Target, an HTH luxR-type domain-containing protein from Hymenobacteraceae: MEQIYPSKEALATPKYLNVSTQLSLTKRETEILKLITDEYSSLEIAETLSISLKTVDTHRKSLIRKTGARNIVGLVKFALHFSIAKW

Starting minibinder, 91 residues: SEELSEEEARRLLEELKELVKRIMAGEEEAIEEGIRIVERLAPPSQRRRVAEMVRNMPPDDVVFLFKLLLEKAEKGKSIERFFNVMLEPVQ

Modelled complex:
């Protein structure tokens, strides 16, 4: 279990090696992932970014697909493990 | 389905912390016990939904949920908000 995550150093070097770039996360998807990690609800995300709830849901589905997460908790786990967001 | 007192919630969180130690030591059966605690900590109106969602999560995500909940509670953050946000369905 303790060996299933890449080390932070392996992911923090050149920008094109950043997990977000390797998974082709858009700038918007990365922003939303950071807000999810900060415990923003879909409504709060929509208000913060001035987009619709439907657009937030679309981005969440894309994040799920691209990261392999199965739920919001999995998205947070992903973001923290790969240093995309901070707790 | 009655709301928890602050003392009851604190007791359940302490029990969950011990369960996480047992899970990390290899006792996978403790995961089910932890799910029941999470259900009891959820707002009464959402307990069935929370339990169903958590039981459909990969085990690694469930254990991470336990740790995350404990960390938020330890920092004095709202447990109710945690459930509303972190277990919001993704369609």
């Amino acid at each position: 279990m303790e060996q299933i995550y890449p080390s932070k150093e392996a992911l923090a070097t050149p920008k094109y090696l950043n997990v977000s770039t390797q998974l082709s996360l858009t700038k918007r998807e990365t922003e939303i992932l950071k807000l999810i990690t900060d415990e923003y609800s879909s409504l709060e995300i929509a208000e913060t970014l001035s987009i619709s709830l439907k657009t937030v849901d679309t981005h969440r589905k894309s994040l799920i697909r691209k990261t392999g997460a199965r739920n919001i908790v999995g998205l947070v786990k992903f973001a923290l493990h790969f240093s995309i967001a901070k707790w | 389905s009655e709301e928890l007192s602050e003392e009851e919630a604190r007791r359940l969180l302490e029990e969950l912390k011990e369960l996480v130690k047992r899970i990390m030591a290899g006792e996978e059966e403790a995961i089910e016990e932890g799910i029941r605690i999470v259900e009891r900590l959820a707002p009464p109106s959402q307990r069935r939904r929370v339990a169903e969602m958590v039981r459909n999560m990969p085990p690694d995500d469930v254990v991470f949920l336990f740790k995350l909940l404990l960390e938020k509670a330890e920092k004095g953050k709202s447990i109710e908000r945690f459930f509303n946000v972190m277990l919001e369905p993704v369609q």

The target site combines a nonpolar patch (I72, V73, V76, W87) with polar and charged residues, including E39, E44, R60, N71 and K77. The binder meets it with helices 4 and 5 and the adjoining loops. All structures and effects on binding described here are computed rather than measured.

## Design 1

Problem: What follows from the binder replacements M57Y, in a loop, and K72R, in helix 4?

Solution: Predicted binding is stronger, and both are carried forward. Binder Y57 lies against target N71 and V73, as methionine does. Binder R72 keeps the salt bridge to target E39 but leaves W87. The ring may cover the site better, though neither replacement is tested alone.

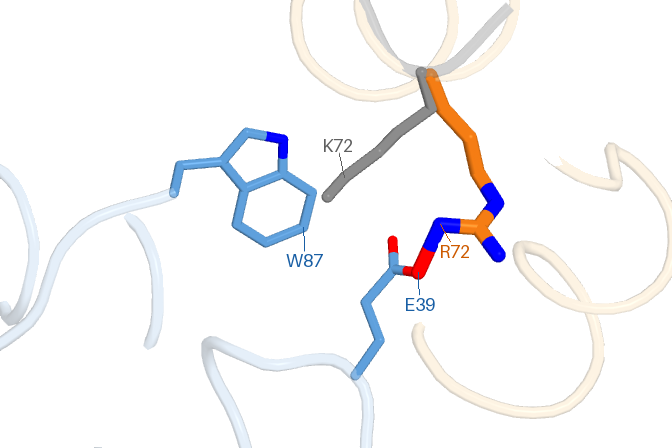
K72R beside target E39 and W87, with the old side chain gray, the new one orange and target residues blue. Dashes in these pictures mark polar contacts in a single prediction; a bond that most other predictions lack is treated as absent in the text.

## Design 2

Problem: How does Q91N, at the binder's C-terminus, compare with the best design so far?

Solution: Predicted binding is essentially unchanged, so glutamine stays. It has no persistent partner, and the shorter asparagine only grazes target K61.

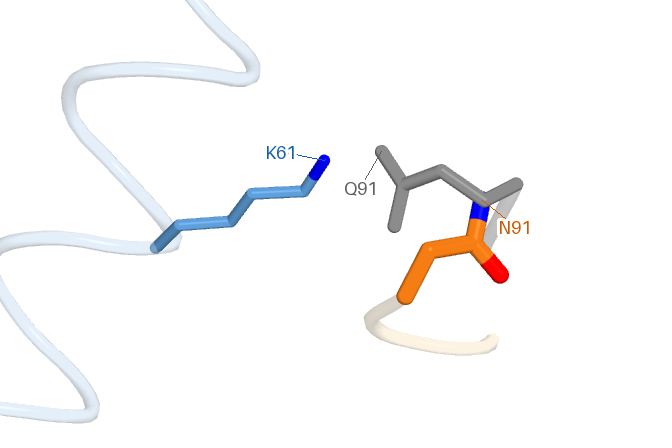
Q91N near target K61, with the old binder overlaid on the new pose.

## Design 3

Problem: What does L68Q in helix 4 do?

Solution: The design ranks lower and is dropped. Leucine rests against target W87, whereas glutamine makes no lasting contact, and binder M86 also loses target E39. A polar amide is probably a poorer partner for the indole ring.

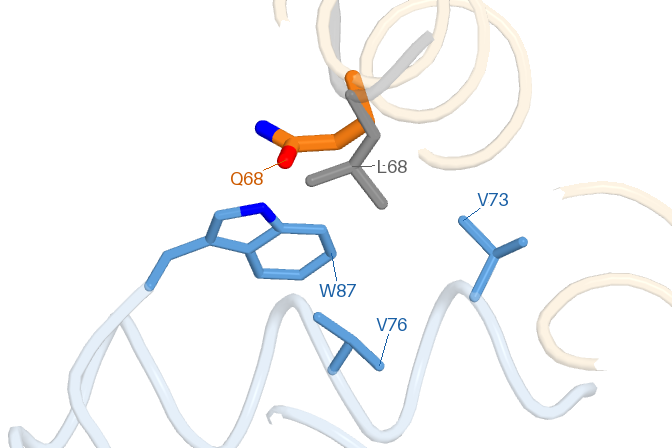
L68Q with target V73, V76 and W87.

## Design 4

Problem: How does the loop replacement Y57E fare?

Solution: Predicted binding is much weaker, so tyrosine stays. Glutamate hydrogen-bonds to target N71 but gives up the packing against N71 and V73. Binder D61 loses its own bond to N71, and binder P58 leaves target R70. A new backbone bond from binder Q91 to target K61 apparently cannot offset these losses.

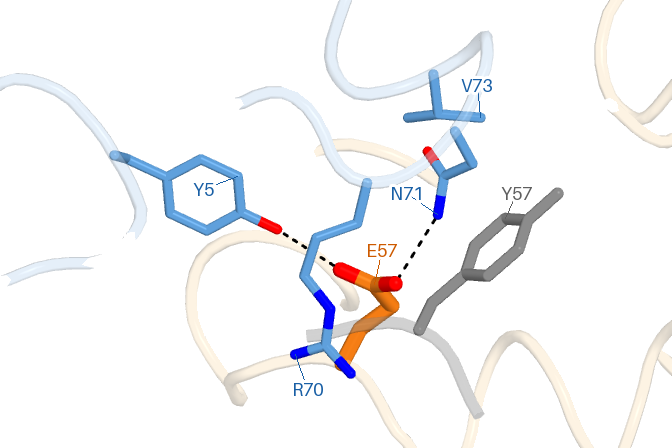
Y57E among target Y5, R70, N71 and V73.

## Design 5

Problem: What happens when Y57S is paired with R81K in helix 5?

Solution: This is a poorer predicted binder, and neither is kept. Serine trades tyrosine's packing for a hydrogen bond to target N71. Lysine retains the salt bridge to target E44 but loses arginine's bond to the target E39 backbone. Other contacts come and go, and either replacement could be responsible.

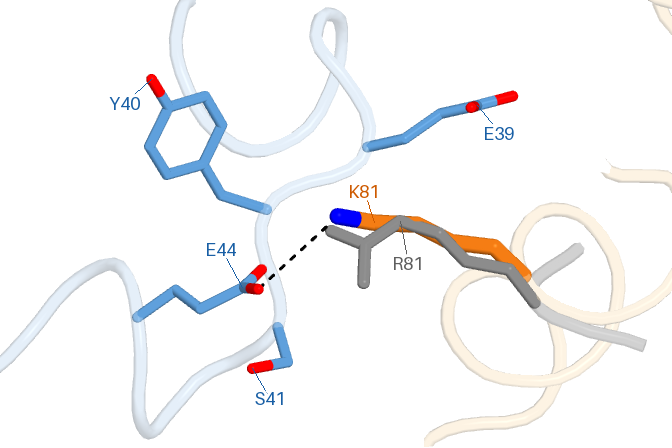
R81K beside target E39, Y40, S41 and E44.

## Design 6

Problem: What is the effect of D61R in helix 4 with M86E in the final loop?

Solution: The design ranks far lower and is discarded. No reliable pose emerges, so only the old contacts offer clues. Binder D61 bonds to target N71 and pairs with K77, which might repel arginine. Binder M86 touches target E39, I72, V76 and W87, an acidic and nonpolar setting that probably disfavors glutamate.

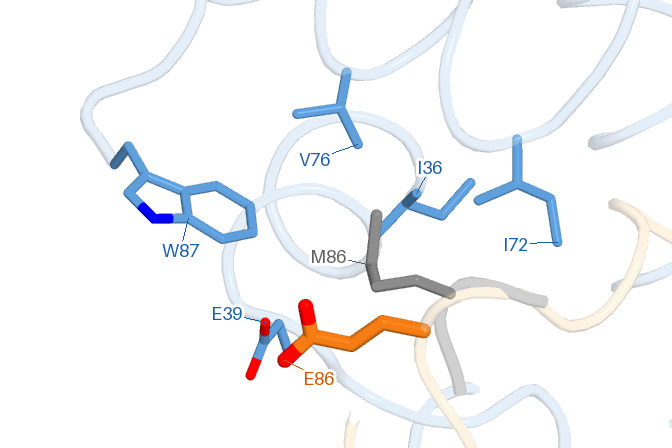
M86E overlaid on the earlier pose, with target I36, E39, I72, V76 and W87.

## Design 7

Problem: What comes of removing the terminal side chain with Q91G?

Solution: The design ranks about the same and is not adopted. Glycine just brushes target D57 and K61, and binder M86 loses target E39. Glutamine has no stable contact here, so there seems little to lose.

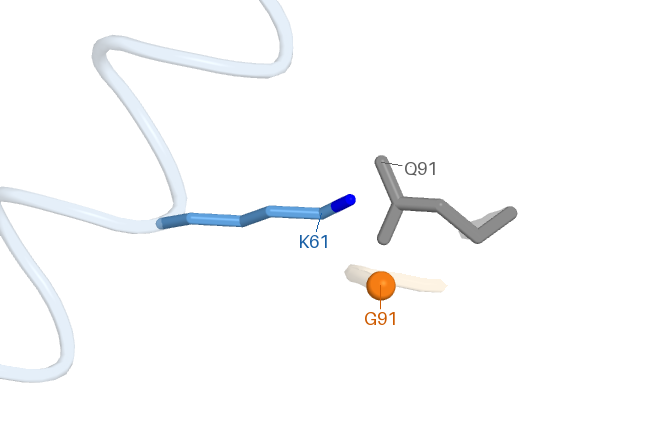
Q91G near target K61, with the old binder overlaid on the new pose.

## Design 8

Problem: How does Y57K fare together with F64E in helix 4?

Solution: Predicted binding is greatly reduced, and both are rejected. The binder cannot be placed with confidence. Beforehand, its Y57 covers target N71 and V73, and its F64 covers target V73, V76 and K77. Exchanging both rings for charges plausibly undermines that packing, although their separate costs are unknown.

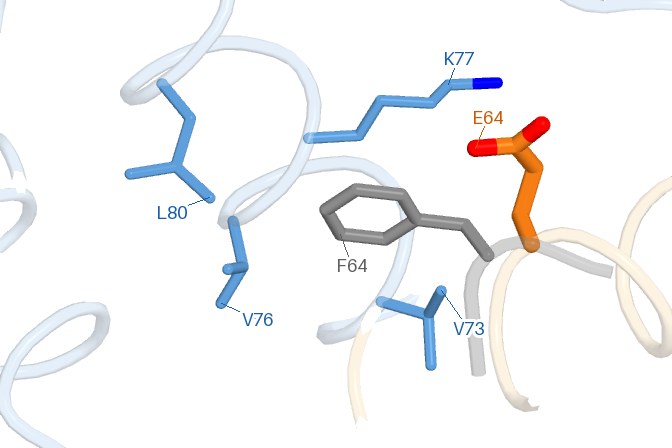
F64E with target V73, V76, K77 and L80.

## Design 9

Problem: What does L65R in helix 4 do?

Solution: It is predicted to destabilize the complex severely and is not kept. Arginine touches target V73 as leucine does, but binder Y57 loses V73 and binder F64 loses target V76. A charge beside these valines may disturb the packing, outweighing new hydrogen bonds to target W87.

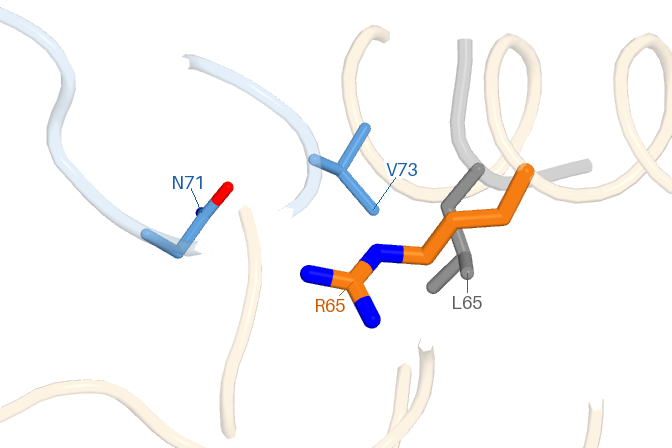
L65R beside target N71 and V73.

## Design 10

Problem: How does E88P in the final loop compare?

Solution: Predicted binding is about unchanged, and glutamate stays. Proline gives up a hydrogen bond to target S42 and a salt bridge to R60, leaning on target I72 instead. Binder L68, K75 and F82 gain contacts with target W87, so gains may balance losses.

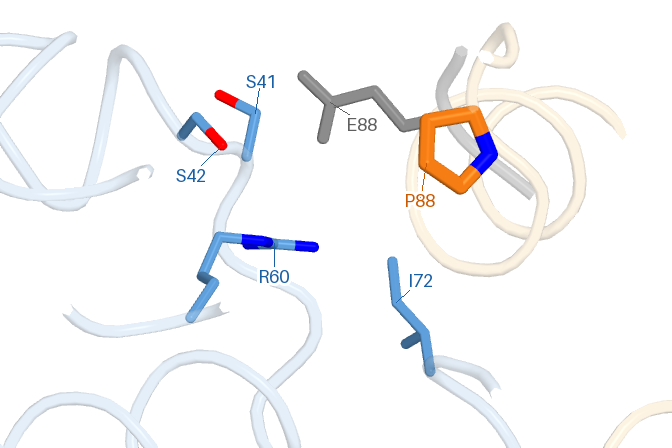
E88P with target S41, S42, R60 and I72.

## Design 11

Problem: What does L65Y in helix 4 do?

Solution: Predicted binding is much stronger, making this the best design so far. Tyrosine, like leucine, sits against target V73. Elsewhere, binder L68 gains a backbone hydrogen bond to target W87, while binder F82 gains one to target E39 and also meets W87. Binder M86 loses E39. A broad, uncharged ring may seat the helices better, though its own contacts do not explain so large a gain.

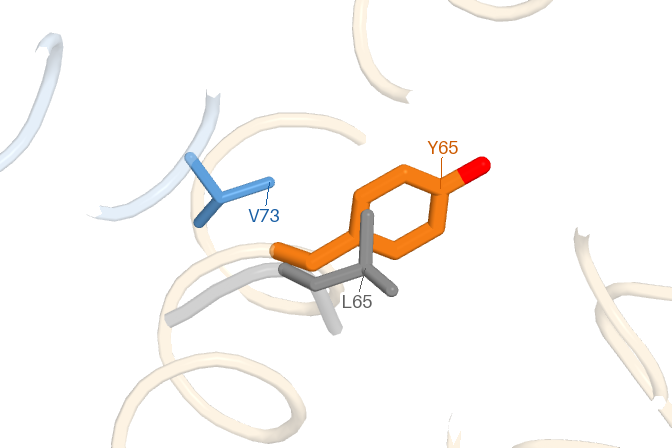
L65Y beside target V73.

## Design 12

Problem: What follows from L68F in helix 4 plus terminal Q91F?

Solution: The design ranks far lower, and neither is retained. Binder F68 keeps leucine's packing against target V76 and W87, and binder F91 touches target K61, as glutamine now does. However, the backbone bonds from binder positions 68 and 82 disappear. Extra bulk at 68 may unsettle the fit despite some added packing, but its effect is not isolated.

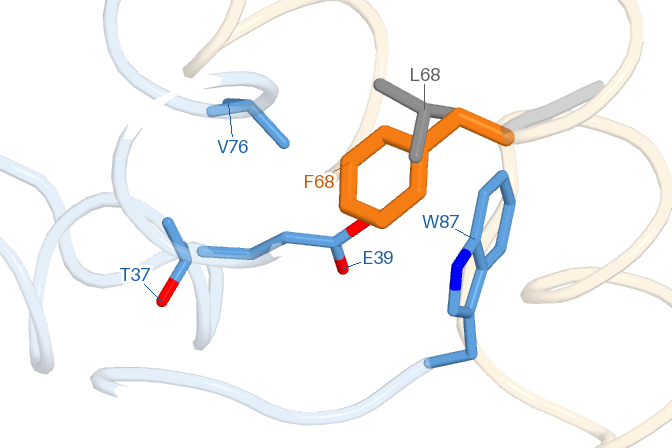
L68F with target T37, E39, V76 and W87, the old binder overlaid on the new pose.

## Design 13

Problem: How do M86V and L87G in the final loop fare?

Solution: This is a far poorer predicted binder and is set aside. Methionine nestles against target I72, V73, V76 and W87, whereas the shorter valine only skims the patch and misses V76. Glycine loses leucine's faint contact with target V73 and may loosen the loop. Both could contribute.

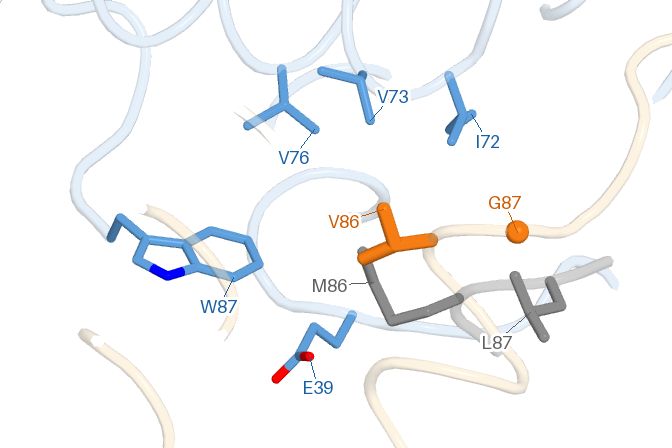
M86V and L87G with target E39, I72, V73, V76 and W87.

## Design 14

Problem: What is the effect of terminal Q91T?

Solution: Predicted binding stays level, so glutamine remains. Threonine touches target K61 more lightly, and binder E88 loses its bond to the target S42 backbone, apparently at little cost.

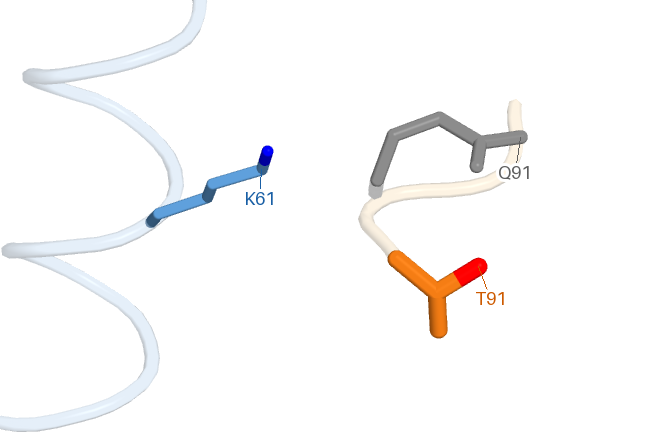
Q91T near target K61.

## Design 15

Problem: What happens with D61A in helix 4 and R81H in helix 5?

Solution: Predicted binding is far weaker, with no dependable pose, and both are dropped. Alanine cannot reproduce aspartate's links to target N71 and K77. Histidine, shorter than arginine and mostly neutral, is unlikely to preserve those to target E39 and E44. Either loss might dominate.

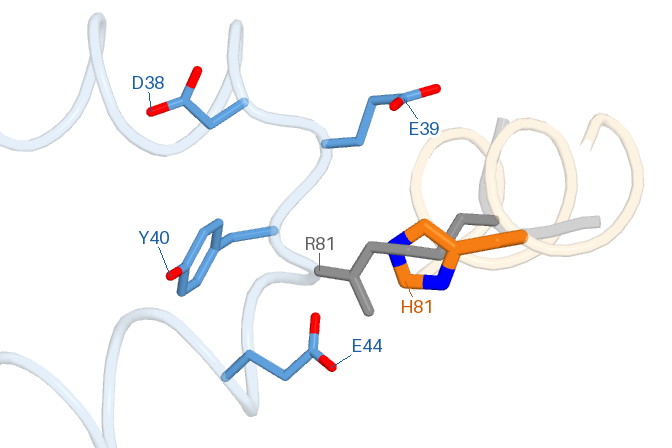
R81H overlaid on the earlier pose, with target D38, E39, Y40 and E44.

## Design 16

Problem: How does D60W in helix 4 fare with L87Y in the final loop?

Solution: The pair is predicted to destabilize the complex greatly and is rejected. Aspartate grazes target K77, whereas tryptophan lies against target P6 and A10. Tyrosine lacks leucine's light contact with target V73. The pose shifts, and binder F82 loses its backbone bond to target E39. Tryptophan may draw the binder out of position, though it is not tested alone.

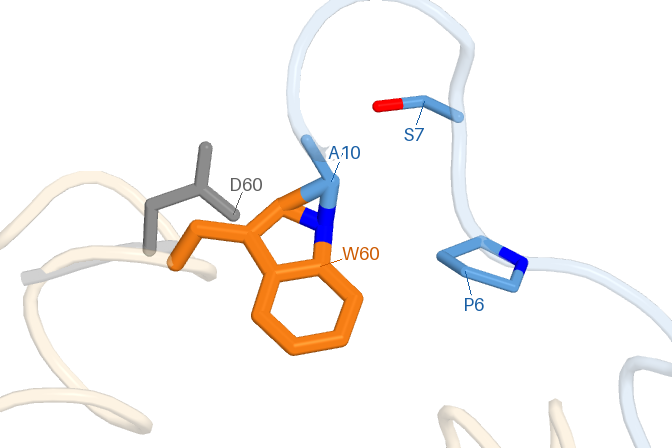
D60W near target P6, S7 and A10, with the old binder overlaid on the new pose.

## What the target favors

The best overall is design 11, which carries M57Y, L65Y and K72R and ranks far higher than the start: SEELSEEEARRLLEELKELVKRIMAGEEEAIEEGIRIVERLAPPSQRRRVAEMVRNYPPDDVVFYFKLLLERAEKGKSIERFFNVMLEPVQ

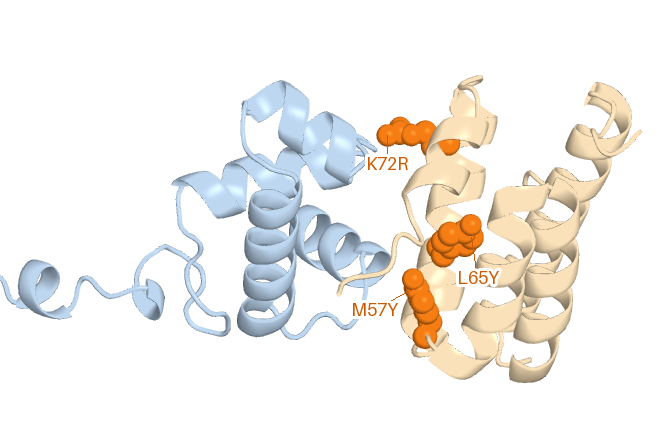
The final complex, with the target pale blue, the binder pale orange and side chains that differ from the start as orange spheres.

The predictions favor uncharged, largely nonpolar cover over target V73, V76 and W87, supplied by binder Y57, F64, Y65, L68 and M86. Single replacements give the clearest guidance: prefer tyrosine to leucine at binder position 65, and avoid arginine there, glutamate at 57 and glutamine at 68. Paired replacements suggest, less firmly, keeping a ring at 64, leucine's size at 68 and methionine's reach at 86.

Around this patch, the favored design matches charges, pairing binder D61 with target K77, binder R72 with target E39, and binder R81 with target E44. None is tested alone, but every design altering 61 or 81 ranks lower. The binder's tail is more tolerant: proline at 88, or asparagine, glycine or threonine at 91, leaves predicted binding about the same.